# Reshaping a nanobody interface on a YcfA-like protein

The nanobody covers a mixed surface on a YcfA-like protein from Actinomycetes: the edges of short strands, an extended loop, and the beginning of a helix carrying positive side chains. All three of the binder's CDR loops reach this surface, as does its framework. Every verdict on binding here comes from a prediction, and the structures too are computed rather than measured.

Target sequence: MGVNYPSMKSSDLLHILAHLGYIEDRRVGSHRRLKANGRPDLTFAFHDGQTVPPGLVRKILAKDVGLSEVEIREILK

Starting nanobody: QVQLVESGGGLVQAGGSLRLSCAASGFTVSNYDMYWYRQAPGKEREWVAAIYTDGGILEYADSVKGRFTISRDNAKNTVYLQMNSLKPEDTAVYYCYVAELGGYWGQGTQVTVSA

A model of the two together, with the target as the first chain:
């Protein structure tokens, strides 16, 4: 069963990442590095209120973080 | 060093067309998902179009579907946004964006659509 990915604001995505344990560890220029125990590091250059399209939400959660479809469905409920 | 440089903006009458270019250096555009965004004064940066490496899949914001087309030319390492049937509400600075590689924005190119 596939995941129905929504678009969302960058603040909403960052809130999801915070729920997963991500904390901003470092900022270099416009880039922010996020770290979470047991999860891969993430680096972003999002503007406040930027719209994140469904394909980018999918890439970040499924590919970059590495969540399963079950985990993603739970988070996006 | 990753760099994105937009060009092709300008002043155009409603109903007209423009083609924006995003010349990339420091990476190969065909290997990464590429995006167009726009920002009108006093507004948040709004997603417009995406071209994904996953099968060359294209996505568009509802406000531009049927009027805008994203494409790329791998030989020129360049992403394009063809904008047709332009409306005054399309007036904005248009930005090229790559989310991978830590995230990079171009400097933007101004598009102004007069009534």
């Amino acid at each position: 069963m596939g995941v129905n990915y929504p678009s969302m604001k960058s603040s909403d995505l960052l809130h999801i990442l915070a729920h997963l344990g991500y904390i901003e560890d470092r900022r270099v220029g416009s880039h922010r590095r996020l770290k979470a125990n047991g999860r891969p590091d993430l680096t972003f250059a999002f503007h406040d209120g930027q719209t994140v399209p469904p394909g980018l939400v999918r890439k970040i959660l499924a590919k970059d973080v590495g969540l399963s479809e079950v985990e993603i469905r739970e988070i996006l409920k | 060093q990753v760099q994105l440089v937009e060009s092709g903006g300008g002043l155009v009458q409603a109903g007209g067309s423009l083609r924006l270019s995003c010349a990339a250096s420091g990476f190969t555009v065909s290997n990464y998902d590429m995006y167009w965004y726009r920002q009108a004064p006093g507004k948040e940066r709004e997603w417009v179009a995406a071209i994904y490496t996953d099968g060359g899949i294209l996505e568009y914001a509802d406000s531009v579907k049927g009027r805008f087309t994203i494409s790329r030319d791998n030989a020129k390492n360049t992403v394009y946004l063809q904008m047709n049937s332009l409306k005054p509400e399309d007036t904005a600075v248009y930005y090229c964006y790559v989310a991978e590689l830590g995230g990079y924005w171009g400097q933007g190119t101004q598009v102004t659509v007069s009534a």

Positions run sequentially along each chain, without an antibody numbering scheme. Each step makes one or more swaps in the incumbent, the best design so far, and is judged against it.

## Step 1: Positions 57 and 99

The binder changes from I to R at position 57 in CDR2 and from A to V at position 99 in CDR3. I57 has no lasting target contact, while A99 rests against target L56. Predicted binding is reduced, and no reliable pose emerges. Valine's branch may crowd the site, but the added charge could also be responsible.

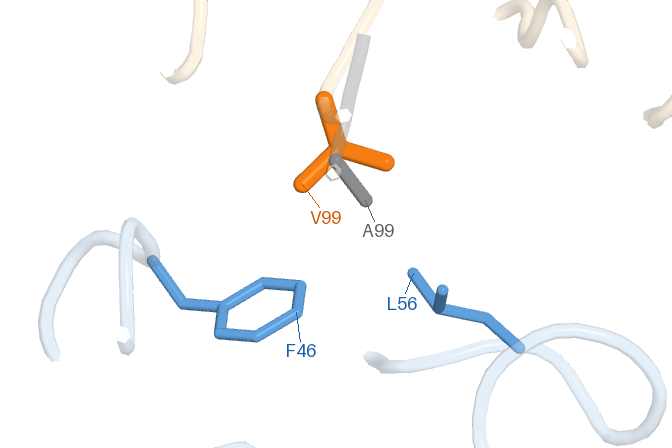
A to V at position 99 near target F46 and L56, with the old side chain gray, the new one orange and target residues blue. Each close-up shows one of several predicted models, with close polar atoms joined by dashes; a bond that most other predictions lack is treated as absent in the text.

## Step 2: Positions 52 and 104

The swaps are Y to G at position 52 and Y to P at position 104. Binder Y52 lies against target G55 and hydrogen-bonds to its backbone; Y104 leans on target H31. A large predicted loss follows, with no trustworthy pose. Two aromatic contacts are removed at once, and either could matter.

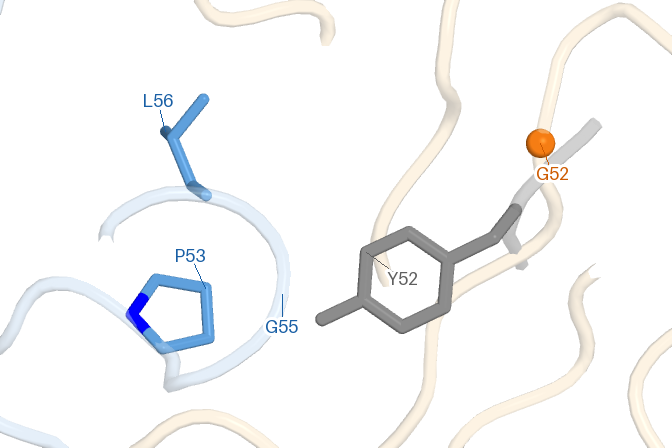
Y to G at position 52, with target P53, G55 and L56.

## Step 3: Positions 97 and 104

CDR3 takes Y to L at both position 97 and position 104, whose rings touch target F46 and H31 respectively. The pair is expected to reduce affinity sharply. The complex is too uncertain to read, though leucine may be a poor substitute for a flat ring at one or both sites.

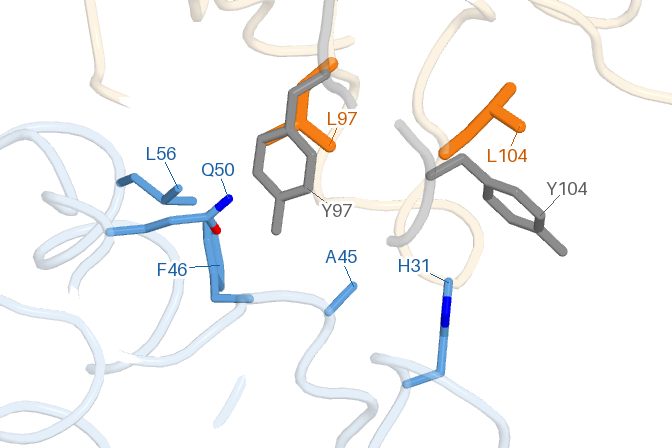
Y to L at positions 97 and 104, with target H31, A45, F46, Q50 and L56.

## Step 4: Position 102

The swap is G to L at position 102, where the binder's backbone hydrogen-bonds to target H31. Predicted binding falls steeply, and the binder finds no dependable placement. Leucine may fit this stretch of CDR3 badly, but there are no contacts to confirm it.

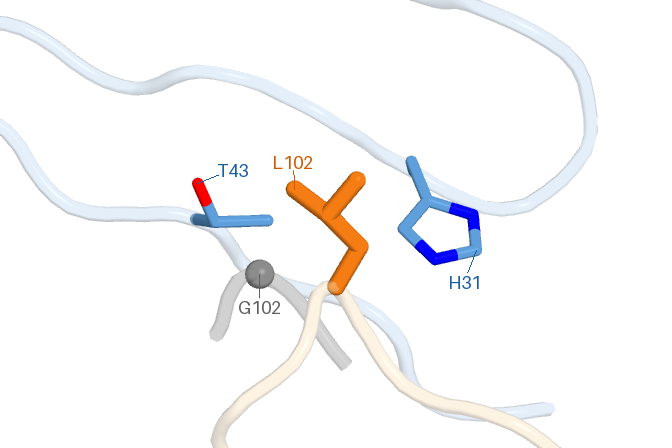
G to L at position 102, with target H31 and T43.

## Step 5: Positions 54 and 99

This step combines D to E at position 54 with A to V at position 99. Binder D54 forms a salt bridge with target R58, and A99 touches target L56. The result is a predicted loss, again without a reliable pose. V99 is common to this step and step 1, which makes it a suspect, although it is never tested alone.

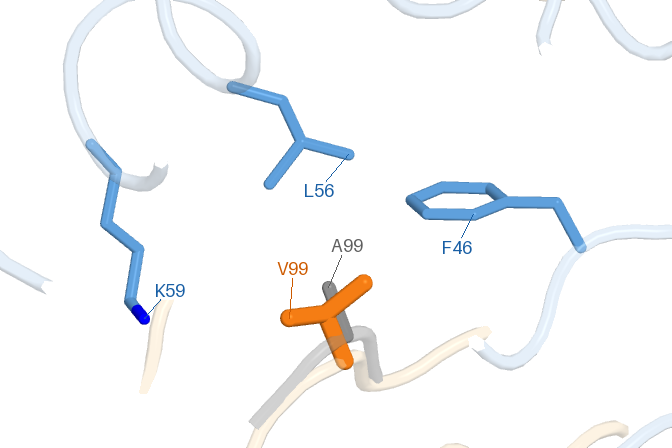
A to V at position 99, with target F46, L56 and K59.

## Step 6: Positions 52 and 54

CDR2 receives Y to D at position 52 and D to K at position 54, replacing the residues that meet target G55 and R58. Predicted binding is greatly reduced. No convincing pose is available, but losing the ring and placing a positive charge near an arginine are both plausible causes.

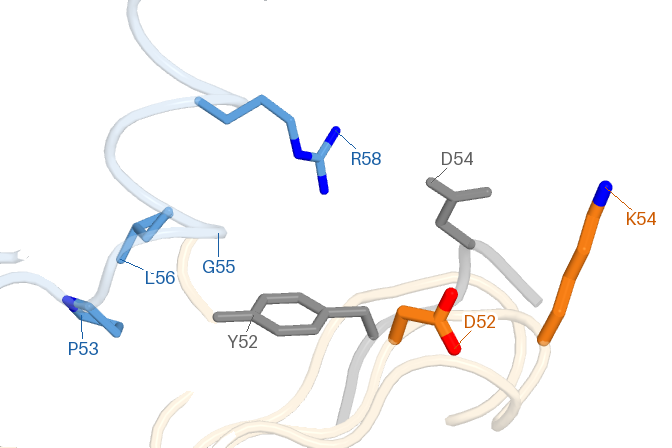
Y to D at position 52 and D to K at position 54, with target P53, G55, L56 and R58.

## Step 7: Position 35

In CDR1, the swap is Y to I at position 35, where the ring sits against target P53 and L56. This brings a predicted gain, and the variant becomes the incumbent.

I35 still touches target P53. Binder W47 adds hydrogen bonds to target S7 and T51, and binder D33 pairs with target K59, while W105 loses its bond to the backbone of target A45. A smaller nonpolar side chain may let the surrounding surfaces settle together.

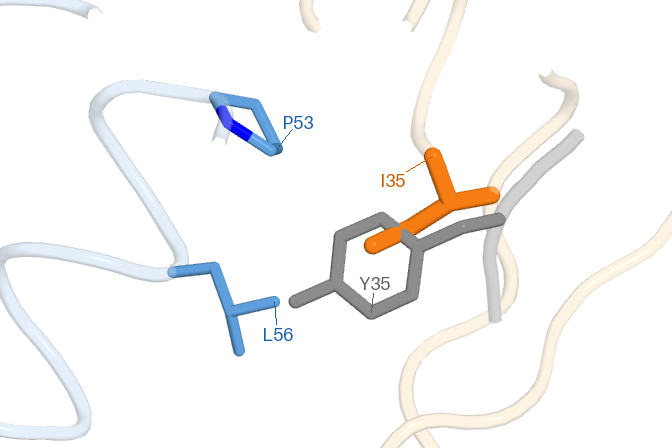
Y to I at position 35, with target P53 and L56.

## Step 8: Positions 102 and 103

The swaps are G to H at position 102 and G to N at position 103. Both glycines bond to target H31 through their backbones. Predicted binding is essentially unchanged, so the incumbent stays.

H102 now rests on target A45, N103 grazes target S30, and binder R45 gains a backbone bond to target G49. These contacts may offset the lost bonds to H31.

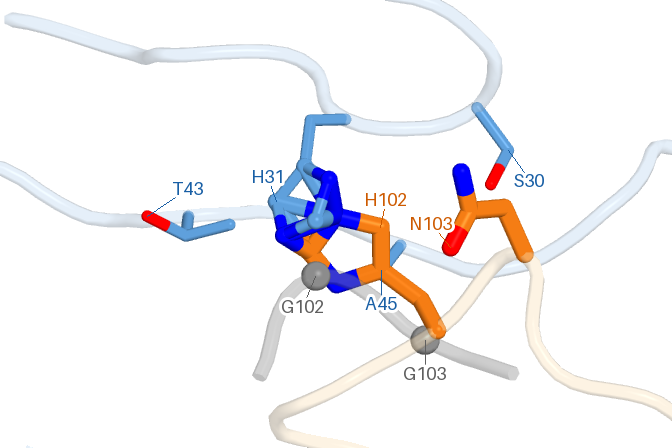
G to H at position 102 and G to N at position 103, with target S30, H31, T43 and A45 and the old binder overlaid on the new pose.

## Step 9: Positions 52 and 100

Here the binder takes Y to W at position 52 and E to D at position 100. Y52 touches target G55 and bonds to the backbones of target G55 and L56; E100 forms a salt bridge with target K59. Predicted binding is improved, and both swaps are carried forward.

W52 trades the hydrogen bonds for broader packing across target P53, G55 and L56. D100 keeps the salt bridge, though binder D33 loses its own. Binder G102 gains a backbone-to-backbone bond with target A45, and Y104 gains contact with target H31. Wider coverage of the helix or a better-seated CDR3 could explain the gain; neither swap is isolated.

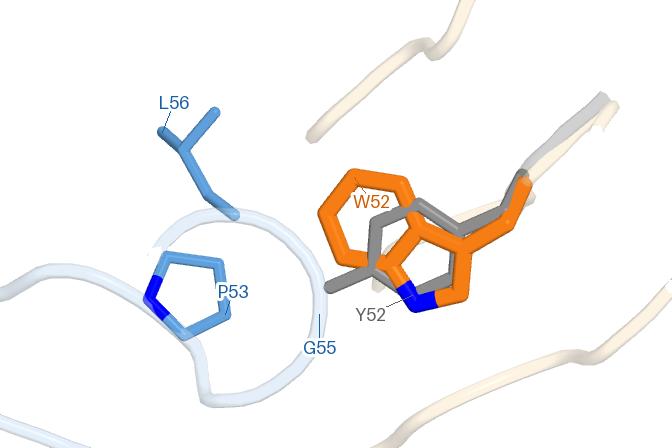
Y to W at position 52, with target P53, G55 and L56.

## Step 10: Position 97

The swap is Y to M at position 97, whose ring now only brushes target A45, F46 and L56. The predicted loss is large. M97 packs against target F46, but binder G102 loses its bond to target A45. The tyrosine may do more to support the shape of CDR3 than its light contacts suggest.

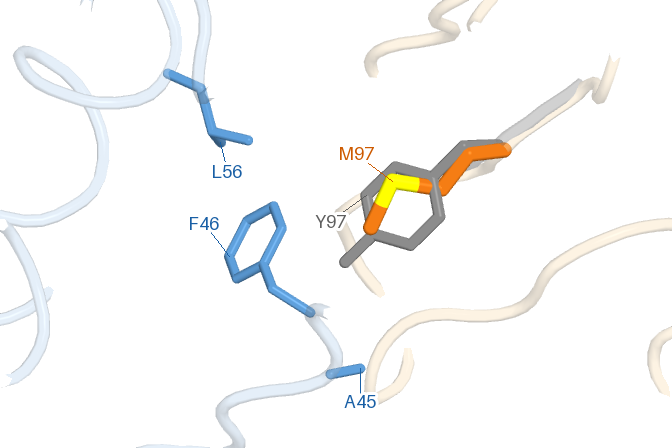
Y to M at position 97, with target A45, F46 and L56.

## Step 11: Position 103

CDR3 takes G to S at position 103, where the backbone bonds to target H31. This is expected to reduce affinity greatly.

S103 keeps that bond and presses on target A45, while binder G102 loses its bond to A45 and Y104 leaves target H31. In this incumbent, even a small side chain seems to displace its neighbors. The pair tolerated in step 8 entered a design that lacked the A45 bond.

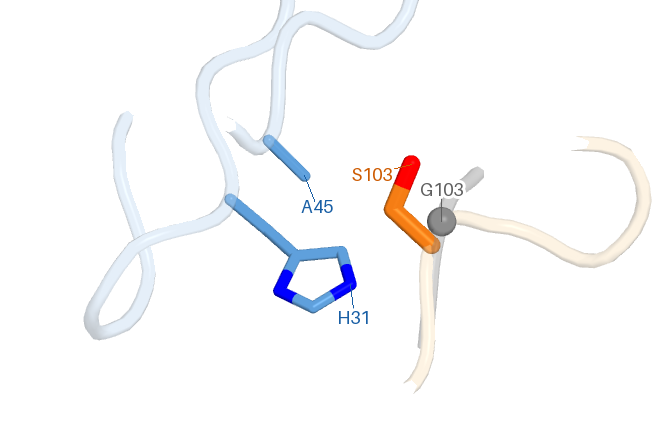
G to S at position 103, with target H31 and A45.

## Step 12: Positions 54, 103 and 104

The swaps are D to S at position 54, G to F at position 103 and Y to F at position 104. Binder D54 bridges to target R58 and K63, while G103 and Y104 engage target H31. Predicted binding drops heavily.

Neither S54 nor F104 holds a target contact. F103 lies against target A45, whose backbone bonds to binder G102 and W105 disappear. Lost charge pairing and a disturbed CDR3 may both contribute.

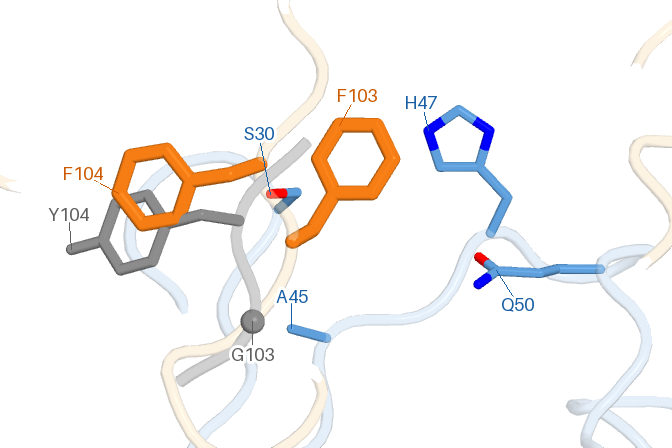
G to F at position 103 and Y to F at position 104, with target S30, A45, H47 and Q50 and the old binder overlaid on the new pose.

## Step 13: Position 103

The swap is G to L at position 103, the glycine whose backbone meets target H31. A large predicted loss results. L103 retains that bond and touches target A45, but binder G102 and W105 lose their bonds to A45, and Y104 comes off H31. The resemblance to serine suggests a problem of space more than polarity.

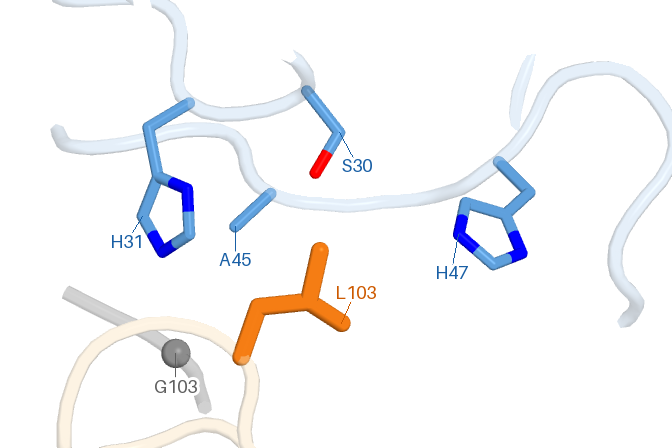
G to L at position 103, with target S30, H31, A45 and H47.

## Step 14: Position 97

This step tries Y to H at position 97, in light contact with target A45, F46 and L56. Predicted binding is reduced, though less than with methionine. H97 only skims target A45, and binder G102 keeps its bond there. A smaller ring may supply part of tyrosine's support.

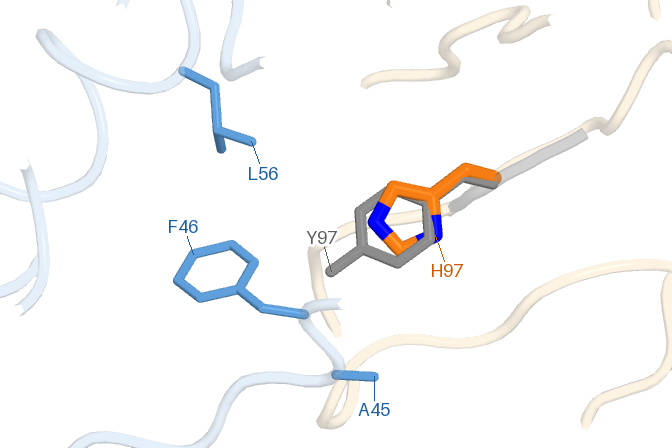
Y to H at position 97, with target A45, F46 and L56.

## Step 15: Positions 32, 52 and 103

The binder takes Y to H at position 32, W to L at position 52 and G to D at position 103. Y32 has no stable target contact, W52 covers target P53, G55 and L56, and G103 bonds to target H31. Together they give a large predicted loss.

H32 remains out of contact, and L52 no longer reaches target P53. D103 shifts to target G29, S30 and H47, while binder R45 loses its hold on H47. The acid may disrupt that framework contact, but the smaller residue at 52 could share the blame.

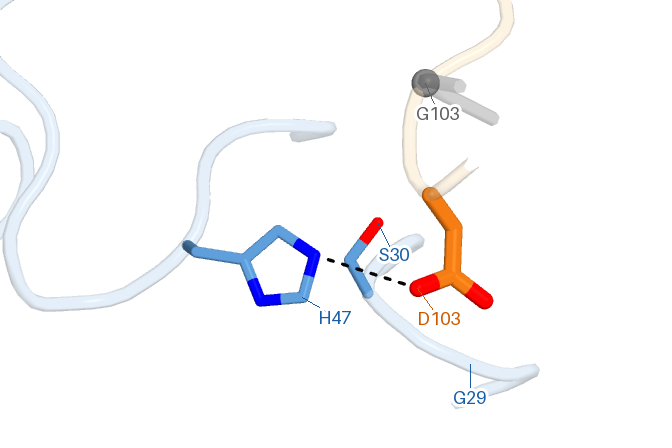
G to D at position 103, with target G29, S30 and H47 and the old binder overlaid on the new pose.

## Step 16: Positions 33 and 99

The swaps are D to W at position 33 and A to S at position 99. Both old residues graze target K59, and A99 also brushes target L56. Predicted binding is much reduced.

S99 keeps similar light contacts. W33 lands on target G55, while binder W52 loses target P53 and L56, and binder D54 loses its bridge to target R58. The new ring may push CDR2 aside, although serine's part is unknown.

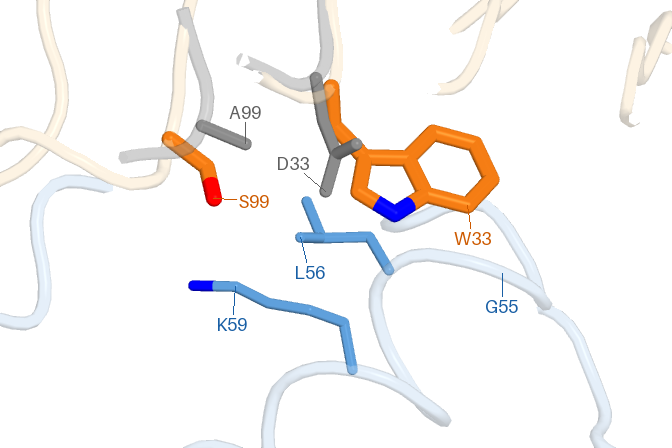
D to W at position 33 and A to S at position 99, with target G55, L56 and K59.

## Step 17: Positions 52, 54 and 55

CDR2 takes W to Y at position 52, D to E at position 54 and G to N at position 55. W52 spreads over target P53, G55 and L56, D54 pairs with target R58 and K63, and the binder's G55 makes no lasting contact. The combination is expected to enhance affinity and becomes the incumbent.

Y52 restores the hydrogen bonds to the backbones of target G55 and L56. E54 keeps both salt bridges, and N55 stays clear of the target. Binder W47 and A99 gain packing on target V52 and L56 respectively. Glutamate's longer reach may suit the tyrosine's placement, but no single swap can be credited.

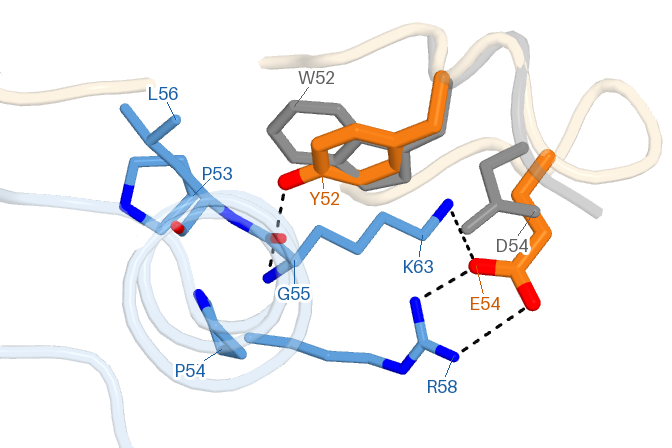
W to Y at position 52 and D to E at position 54, with target P53, P54, G55, L56, R58 and K63.

## What this target wants

The best design overall comes from step 17. It differs from the start by I35, E54, N55 and D100, and shows a large predicted gain over it, with a confidently modelled interface.

Final nanobody: QVQLVESGGGLVQAGGSLRLSCAASGFTVSNYDMIWYRQAPGKEREWVAAIYTENGILEYADSVKGRFTISRDNAKNTVYLQMNSLKPEDTAVYYCYVADLGGYWGQGTQVTVSA

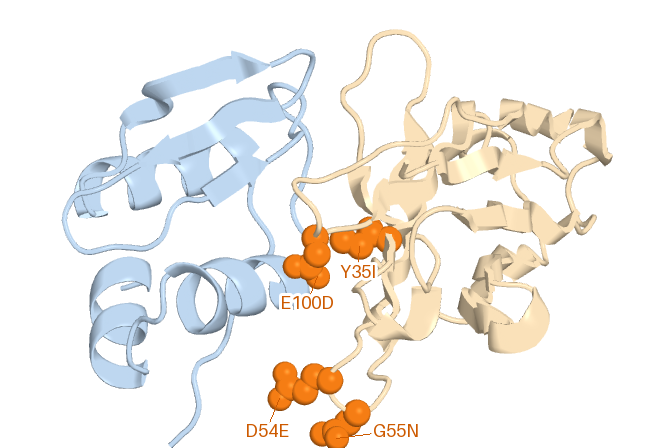
The final complex, with the target pale blue, the binder pale orange and side chains that differ from the start as orange spheres.

Along the target's helix, the predictions favor a compact nonpolar residue at binder position 35 against target P53 and L56, an aromatic ring at 52 over target G55, and acids at 54 and 100 facing target R58, K63 and K59. Binder Y37, R45, W47 and W105, never swapped, carry the framework's contact with the target loop from A45 to P53.

In CDR3, the predictions favor tyrosine at 97, small alanine at 99, and glycines at 102 and 103 that let the backbone meet target H31 and A45, with Y104 alongside. Avoid replacing Y97, putting leucine at 102, or adding a side chain at 103 once the bond from G102 to target A45 has formed. Bulk at 33, valine at 99, nonaromatic residues at 52 and loss of the acid at 54 also look unfavorable, though each is tested only alongside other swaps.